A protein surface that mixes charged, polar and greasy side chains poses a chemical problem: a binder has to cover the nonpolar parts while replacing the hydrogen bonds that the polar parts made with water. The surface in this case was a patch of strands and loops on the type II-A CRISPR-associated protein Csn2 from Lactobacillaceae, and the binder was an 85-residue miniprotein. All structures and effects described here came from computed models, with nothing measured in the laboratory.

Target sequence: MKLSYSTHKPFEIEDGKINVVATDNQVVYRDLILGLKGQSDLLKVFDDDLNFTEINKSFDWAGDLMIQQDINKKYMPIILKKLFTTMPDQQRNRIHEATTSLDNAIQESLYLADLPVKVTYDFDLKKALKFTDTHLNQQTLDDPYDIIKTIIKIHKMCELKSCLAICNVAHYMVADQVKGLSEFLQDVIQPILLIEFTDMKQASFYSDCNFYYIDRDFVDWY

Starting binder: SEEEYEIKKLENEIRQIAFEAYNEVREEEGKPPLKTFNPDAEELEKALDKLIEKAKEEGEEALKELYEEGKEDKEEFLEYLKELL

Predicted complex (target, then binder):
Amino acid sequence: MKLSYSTHKPFEIEDGKINVVATDNQVVYRDLILGLKGQSDLLKVFDDDLNFTEINKSFDWAGDLMIQQDINKKYMPIILKKLFTTMPDQQRNRIHEATTSLDNAIQESLYLADLPVKVTYDFDLKKALKFTDTHLNQQTLDDPYDIIKTIIKIHKMCELKSCLAICNVAHYMVADQVKGLSEFLQDVIQPILLIEFTDMKQASFYSDCNFYYIDRDFVDWY
Amino acid sequence: SEEEYEIKKLENEIRQIAFEAYNEVREEEGKPPLKTFNPDAEELEKALDKLIEKAKEEGEEALKELYEEGKEDKEEFLEYLKELL
Repeated sequence: MKLSYSTHKPFEIEDGKINVVATDNQVVYRDLILGLKGQSDLLKVFDDDLNFTEINKSFDWAGDLMIQQDINKKYMPIILKKLFTTMPDQQRNRIHEATTSLDNAIQESLYLADLPVKVTYDFDLKKALKFTDTHLNQQTLDDPYDIIKTIIKIHKMCELKSCLAICNVAHYMVADQVKGLSEFLQDVIQPILLIEFTDMKQASFYSDCNFYYIDRDFVDWY
Repeated sequence: SEEEYEIKKLENEIRQIAFEAYNEVREEEGKPPLKTFNPDAEELEKALDKLIEKAKEEGEEALKELYEEGKEDKEEFLEYLKELL
């Protein structure tokens, strides 16, 4: 998959890699962010066969993970949809039996109240999963390294074809974590796109990444 | 290095000239200007990249000459690139 920005040489987004587009040019940085948000036509995505793909289908823009993301709101609907469509009949039946028992317990209590009320039993697996307030483990949401790995696991498990796109990772992670992330991505054969506001002096931090740099004069260093 | 920077800067300026020339032709044809080379002008970009790489092998002076020729006559430069397709 290739990402095109204005007149610059395309960025190649490689599976199993951290793909970094870095700049210390405020205009370039803003253009990249707005393009990934779908708010600019300066970014275009295409494959090896030159087929155009929409930005919002090619990239899962999650932004700055420590500032702007409610990961549960973003990903739980996707997880629940996958669970609903892939749950084996045996597990569906176990949940159905549990909800029937719950319904019976409620009916028993209402019967004792001597009121003209009735419970209408209507098994709905989607409602049952929502009733339990199913959500991501909060302990995985404190560390940006763990957040990224969790999102990549969600992409893998839910068979999402989009590339996770995030920014400002160097603000929160150290070089050893970036190396560990690179190894993890290679193992699961998943890409990420990082948008970083930095300069060429920091290139060693990204030594395990595909590193694309555009300088303050709009010059390509890749 | 300073030499490496100057070469990359010339590359970028040459690409900008070719893109501007391509958009001028599109405007004359009643088409909206492109915002990106890829994917809509990829063949032109490939021809341009081959020409730039050839000039870089010959040295910085050849690249400067390519820039000045393209800057002086964008229409002629674009026609030359189309012949390389």

The starting design had no reliable position on the target. Each mutant was made from, and compared with, the best design up to that point, called the parent.

## Mutant 1: K9->V

K9, in the binder's first helix, had no assignable contacts because the parent's placement was uncertain. Replacing it with valine was predicted to destabilize the complex. The mutant could not be placed with confidence either, so no contact explained the result, and the parent was kept.

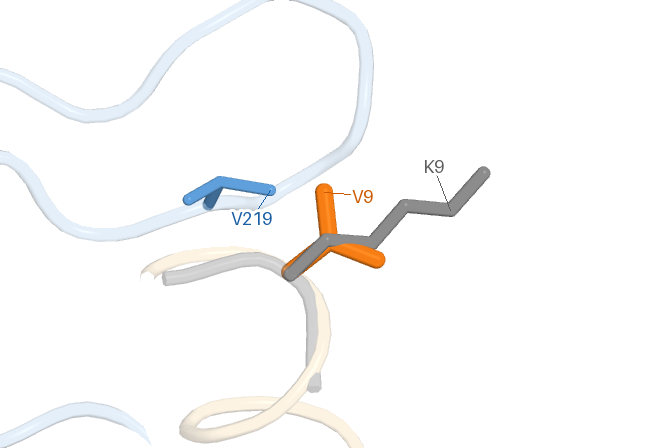
Binder K9->V with target V219, showing the old side chain in gray, the new one in orange and the target's residues in blue. Throughout, dashed lines are the polar contacts of just the one model drawn; a bond that most other predictions lack is treated as absent in the text.

## Mutant 2: F19->Y

This substitution added a hydroxyl to F19, another first-helix residue with no known partners. The prediction was a less stable complex. With neither design convincingly docked, the cause remained unclear, and F19 stayed.

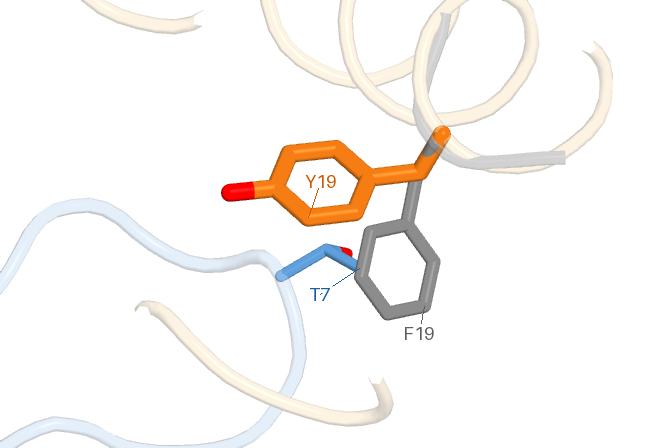
Binder F19->Y with target T7.

## Mutant 3: T36->N/E42->Y/E45->Y/D49->E

T36 lay in the binder's loop, and E42, E45 and D49 ran along its second helix. None had a defined contact. Together the substitutions were predicted to stabilize the complex, and this mutant became the parent.

A credible binding mode now appeared. Binder N36 rested against target S4, S6 and K44 and hydrogen-bonded to the backbone of target D41 and L42. Binder Y42 lay on target K2, F46 and L50, binder Y45 on target K9 and P10, and binder E49 against target K9. Tyrosine rings probably covered these nonpolar groups and lysine stems better than glutamates could, while the asparagine amide suited the exposed backbone. The gain could not be assigned to any one substitution.

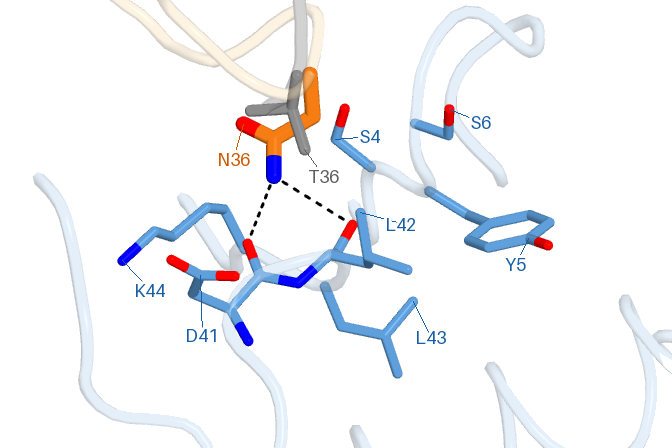
Binder T36->N with target S4, Y5, S6, D41, L42, L43 and K44.

## Mutant 4: N12->F/K35->A/N36->L/E49->A

In the parent, first-helix N12 hydrogen-bonded to the backbone of target F218. Loop residue K35 touched target L42 and formed a salt bridge with target D41, N36 bonded to the backbone of that same pair, and E49 met target K9.

The combination was predicted to destabilize the complex severely and was discarded. No dependable pose remained. All the new side chains were nonpolar, so the loss of hydrogen bonds and charge pairing was a likely cause, though their shares could not be separated.

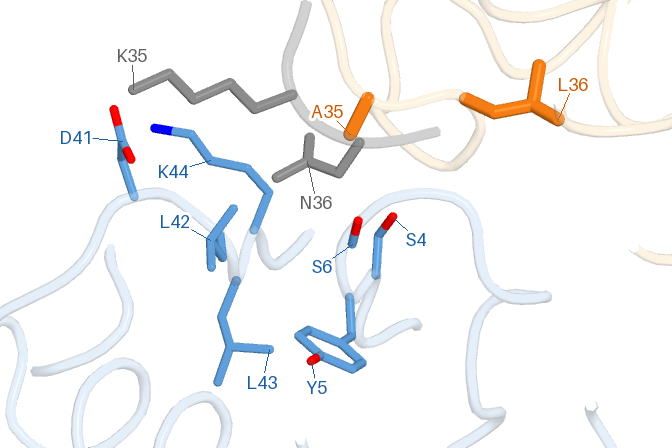
Binder N36->L/K35->A, overlaid on the parent's pose, with target S4, Y5, S6, D41, L42, L43 and K44.

## Mutant 5: R15->Q

R15, in the first helix, had mixed surroundings: it formed a salt bridge with target D220 but also pressed against the like charge of target K9. A neutral glutamine here was predicted to destabilize the complex, so arginine was retained.

Q15 still touched target K9, but the salt bridge was gone. Binder N38 also lost contact with target K44, and binder E49 with target K9. The attraction to the aspartate apparently outweighed the repulsion from the lysine.

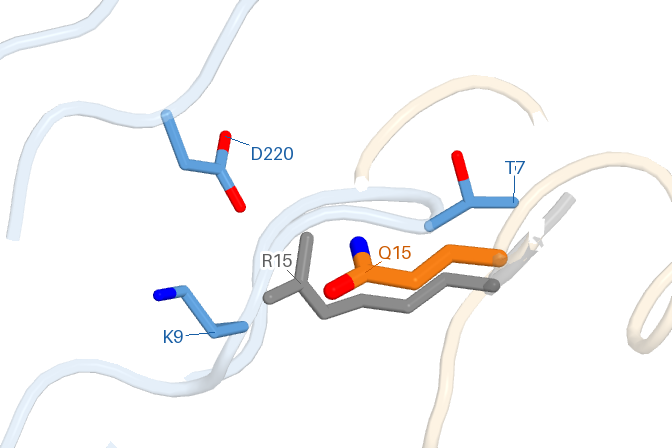
Binder R15->Q with target T7, K9 and D220.

## Mutant 6: N12->Q

Glutamine lengthened binder N12 by one methylene while keeping the amide that had bonded to the backbone of target F218. The model predicted a more stable complex, and Q12 was carried forward.

The amide switched partners, hydrogen-bonding to both the side chain and the backbone of target T7. Elsewhere, binder D40 came into contact with target F52. The extra reach probably let the same functional group find a better polar match.

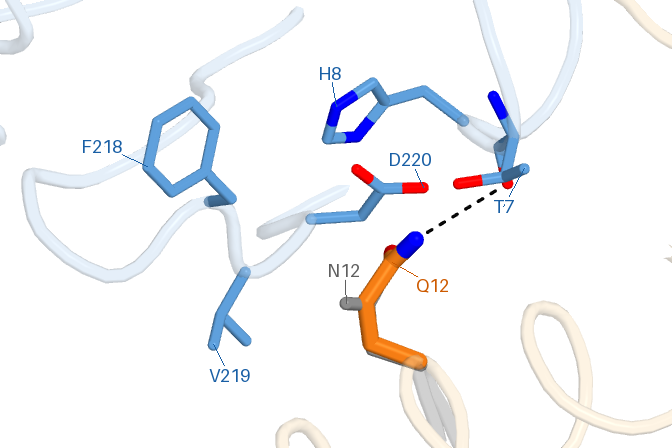
Binder N12->Q with target T7, H8, F218, V219 and D220.

## Mutant 7: K8->L/K35->E/P39->A/Y45->D

First-helix K8 lay against target W221, and K35 paired with target D41. Loop residue P39 sat on the hydrophobic cluster of target F46, L50 and F52, while Y45 covered target K9 and P10.

A large destabilization was predicted, and the parent stood. The mutant no longer had a trustworthy placement. Reversing the charge beside target D41 and shrinking the side chains at binder positions 39 and 45 could each have contributed, as could the leucine.

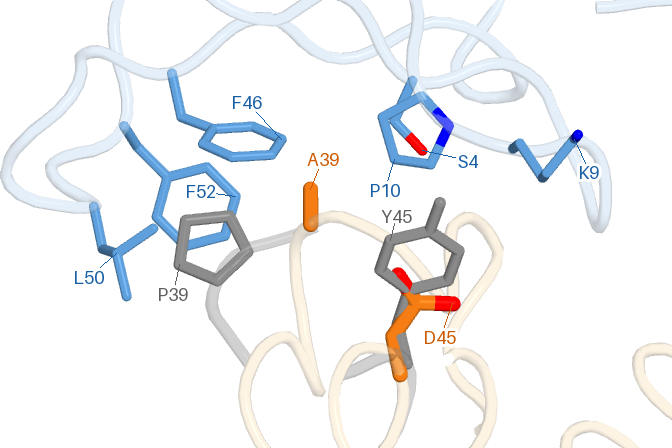
Binder P39->A/Y45->D, overlaid on the parent's pose, with target S4, K9, P10, F46, L50 and F52.

## Mutant 8: F37->D

F37, in the binder's loop, set its ring against target T7 and P10 and hydrogen-bonded through its backbone to target S4. Aspartate at this position was predicted to destabilize the complex greatly and was not kept.

This single substitution was enough to leave the binding mode undefined. A small charged group was probably a poor replacement for a ring that covered threonine and proline, since it offered little nonpolar surface and would be costly to strip of water.

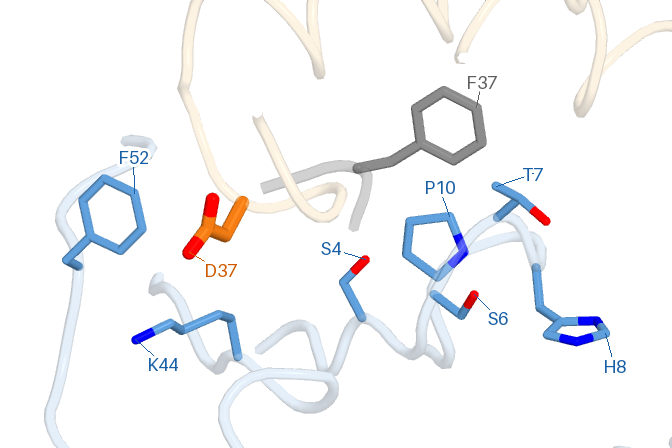
Binder F37->D, overlaid on the parent's pose, with target S4, S6, T7, H8, P10, K44 and F52.

## Mutant 9: Q16->R/N36->E/P39->G/Y42->F

First-helix Q16 hydrogen-bonded to target T7, and N36 to the backbone of target D41 and L42. P39 and Y42 shared target F46 and L50, with P39 also on target F52 and Y42 on target K2. The predicted complex was far less stable, leaving the parent in place.

R16 found no consistent partner. E36 touched target S4, Y5, S6 and K44 but lacked the backbone hydrogen bonds, and G39 only grazed target L50. F42 kept the tyrosine's contacts and added target P10. Binder N38 gained target F46, but binder K35 lost target L42, F37 lost its bond to target S4, and D40 left target F52. The pattern suggested a disturbed loop, without singling out one substitution.

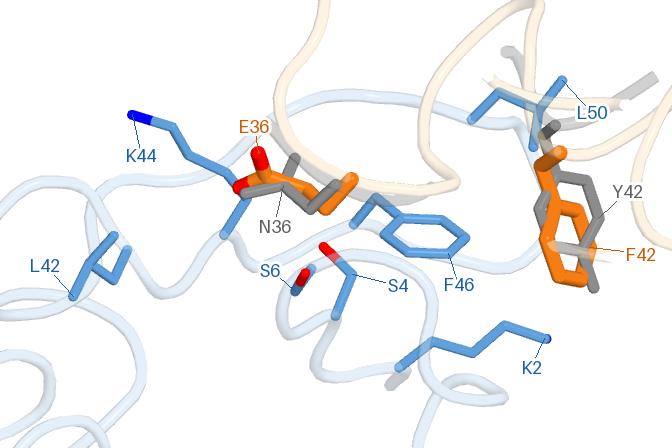
Binder N36->E/Y42->F with target K2, S4, S6, L42, K44, F46 and L50.

## Mutant 10: K8->S

Binder K8, which rested on target W221, was shortened to serine. This was predicted to destabilize the complex markedly, and lysine remained.

S8 merely brushed target V219 and D220. Binder E4 also came off target W221, and Q12 lost its bond to the backbone of target T7. A new backbone hydrogen bond between binder F37 and target S6 did not compensate. The long lysine lying on the tryptophan ring may have helped to seat this end of the first helix.

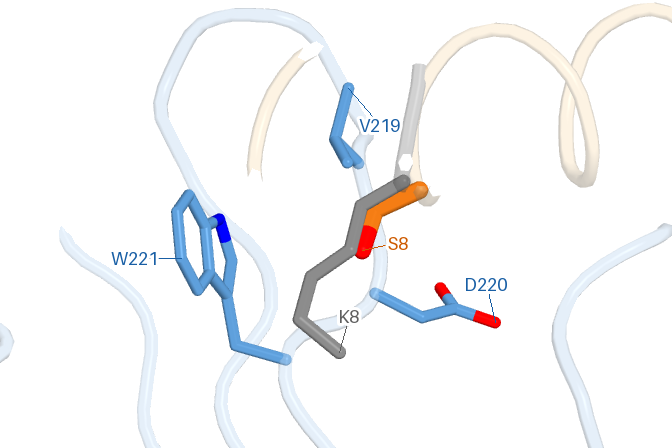
Binder K8->S with target V219, D220 and W221.

## Mutant 11: F37->H

Histidine offered a smaller, more polar ring in place of binder F37, which covered target T7 and P10. The computed result was a strong destabilization, and the mutant was dropped.

H37 touched target T7 but lost target P10 and the backbone bond to target S4. Binder P39 slipped off target F46, D40 left target F52, and Q12 lost its bond to the target T7 backbone. Taken with the aspartate mutant, this suggested that a large hydrophobic ring here held the surrounding contacts in position.

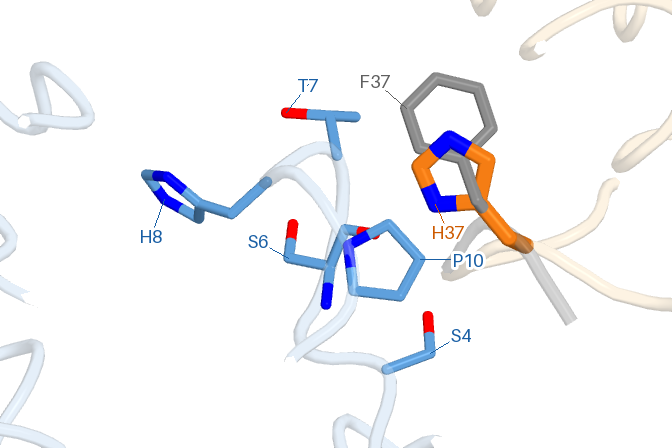
Binder F37->H with target S4, S6, T7, H8 and P10.

## Mutant 12: K35->E

This mutant isolated the charge reversal at binder K35, which touched target L42 and formed a salt bridge with target D41. It was predicted to destabilize the complex, so K35 was kept.

E35 remained beside target D41 without the salt bridge or the target L42 contact, and binder Q12 lost its bond to the target T7 side chain. Placing two acids together was the likely cost. The effect was smaller than in mutant 7, implying that the other substitutions there had added to the damage.

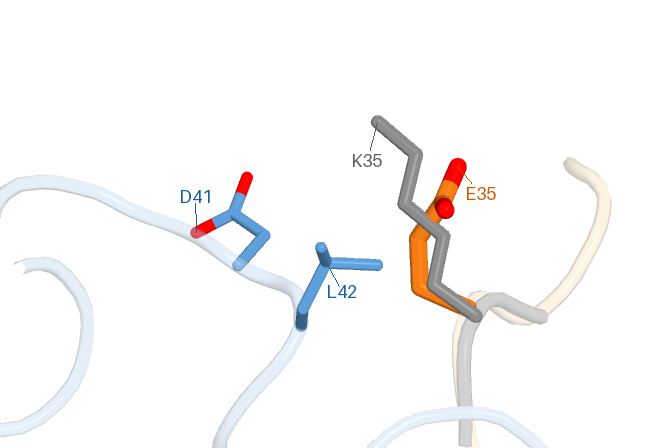
Binder K35->E with target D41 and L42.

## Mutant 13: Y42->A

Binder Y42 spanned target K2, F46 and L50 from the second helix. Trimming it to alanine was predicted to destabilize the complex substantially, and the parent was unchanged.

A42 reached only target L50. Binder N36 lost target S4, N38 lost target F52, and Q12 lost the target T7 backbone, although binder F37 gained a backbone bond with target S6. A methyl group was evidently too small to cover this patch, which fitted the way phenylalanine had preserved the contacts in mutant 9.

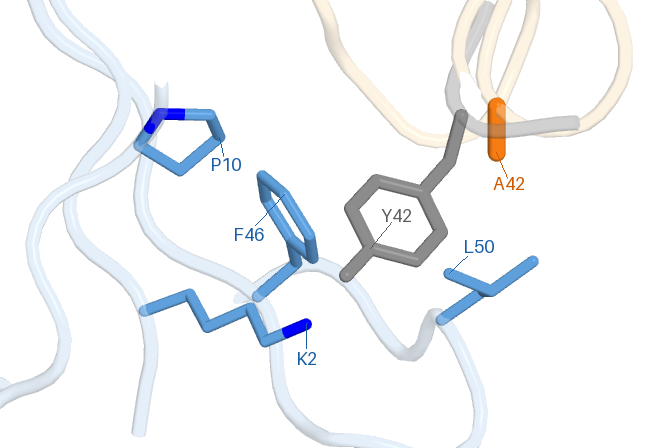
Binder Y42->A with target K2, P10, F46 and L50.

## Mutant 14: K9->F/R15->P/N36->Q/E49->W

In the parent, binder K9 touched target V219, R15 paired with target D220, and N36 bonded to the backbone of target D41 and L42. Binder E49 by now made only glancing contact with target K9.

The set was predicted to destabilize the complex heavily and was abandoned. The model could not settle on a pose. Proline could not form the salt bridge and may have distorted the first helix, but the longer amide and the bulky new rings could also have been responsible.

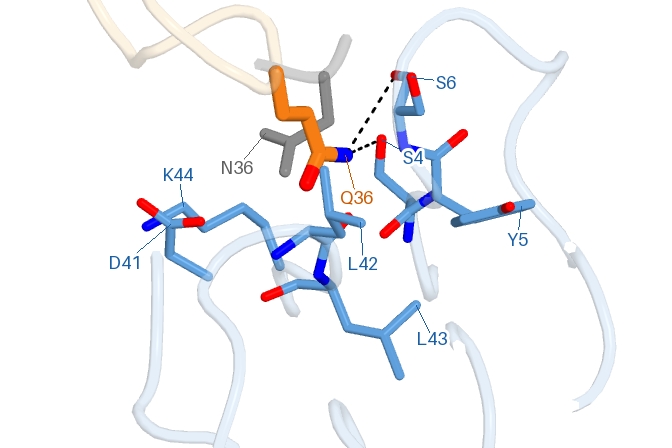
Binder N36->Q with target S4, Y5, S6, D41, L42, L43 and K44.

## Mutant 15: Y45->F

This substitution removed only the hydroxyl from binder Y45, whose ring lay on target K9 and P10. A less stable complex was predicted, so tyrosine stayed. F45 touched the same target residues, and the contacts did not explain the difference.

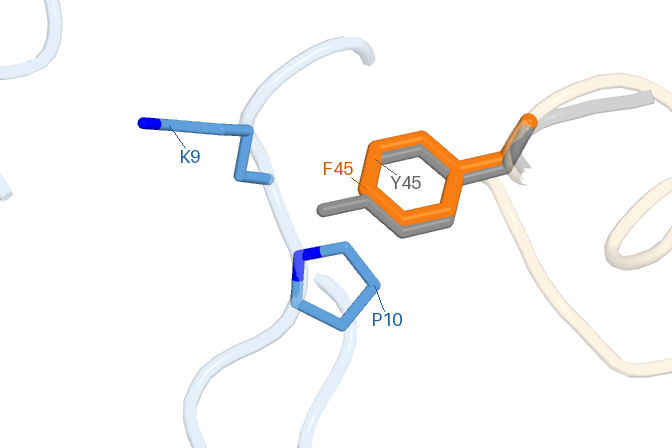
Binder Y45->F with target K9 and P10.

## Mutant 16: Q16->V

Binder Q16, which hydrogen-bonded to target T7, was replaced by a short, branched, nonpolar side chain. The substitution was predicted to stabilize the complex and was adopted.

V16 made a nonpolar contact with target T7 in place of the hydrogen bond. Binder Q12 already served that threonine's polar groups, so a compact neighbor that covered its carbon surface may have been more useful than another flexible amide.

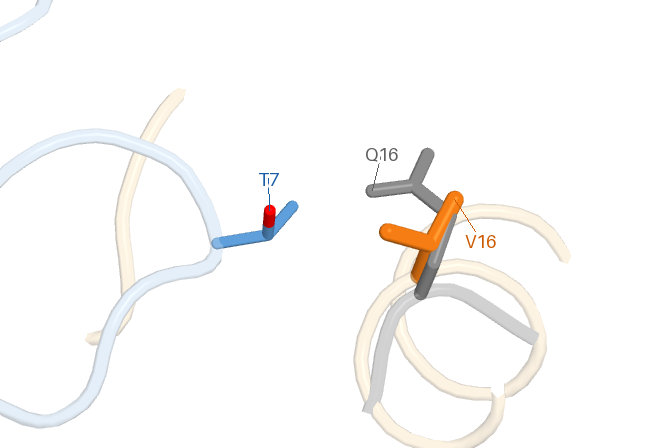
Binder Q16->V with target T7.

## The resulting design

Mutant 16 was the best design overall, carrying N12->Q/Q16->V/T36->N/E42->Y/E45->Y/D49->E. Its predicted complex was far more stable than that of the starting design, and its interface was modelled with confidence.

Final binder: SEEEYEIKKLEQEIRVIAFEAYNEVREEEGKPPLKNFNPDAYELYKALEKLIEKAKEEGEEALKELYEEGKEDKEEFLEYLKELL

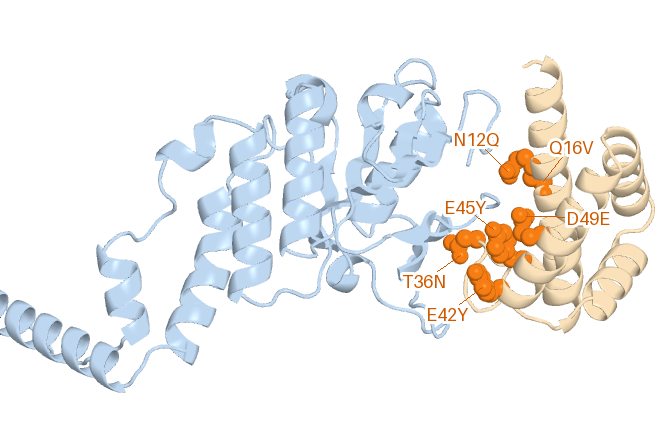
The whole final complex, with the target in pale blue, the binder in pale orange and the side chains that differ from the start as orange spheres.

## What the predictions favored

In the binder's loop, the predictions favored a large hydrophobic ring at F37, over target T7 and P10, and a positive charge at K35, beside target D41. Binder N36 bonded to the target backbone and binder P39 sat on target F46, L50 and F52, but neither was ever changed alone, so the case for them was less direct.

In the second helix, the preference was for an aromatic side chain at position 42, across target K2, F46 and L50, and for tyrosine over phenylalanine at position 45. In the first helix, it was for the long K8 against target W221, R15 paired with target D220, and a division of labor around target T7, with binder Q12 supplying hydrogen bonds and V16 nonpolar contact.

The changes to avoid, according to the predictions, were polar or charged replacements for binder F37, small side chains at positions 8 and 42, an acid facing target D41, and loss of the positive charge at position 15.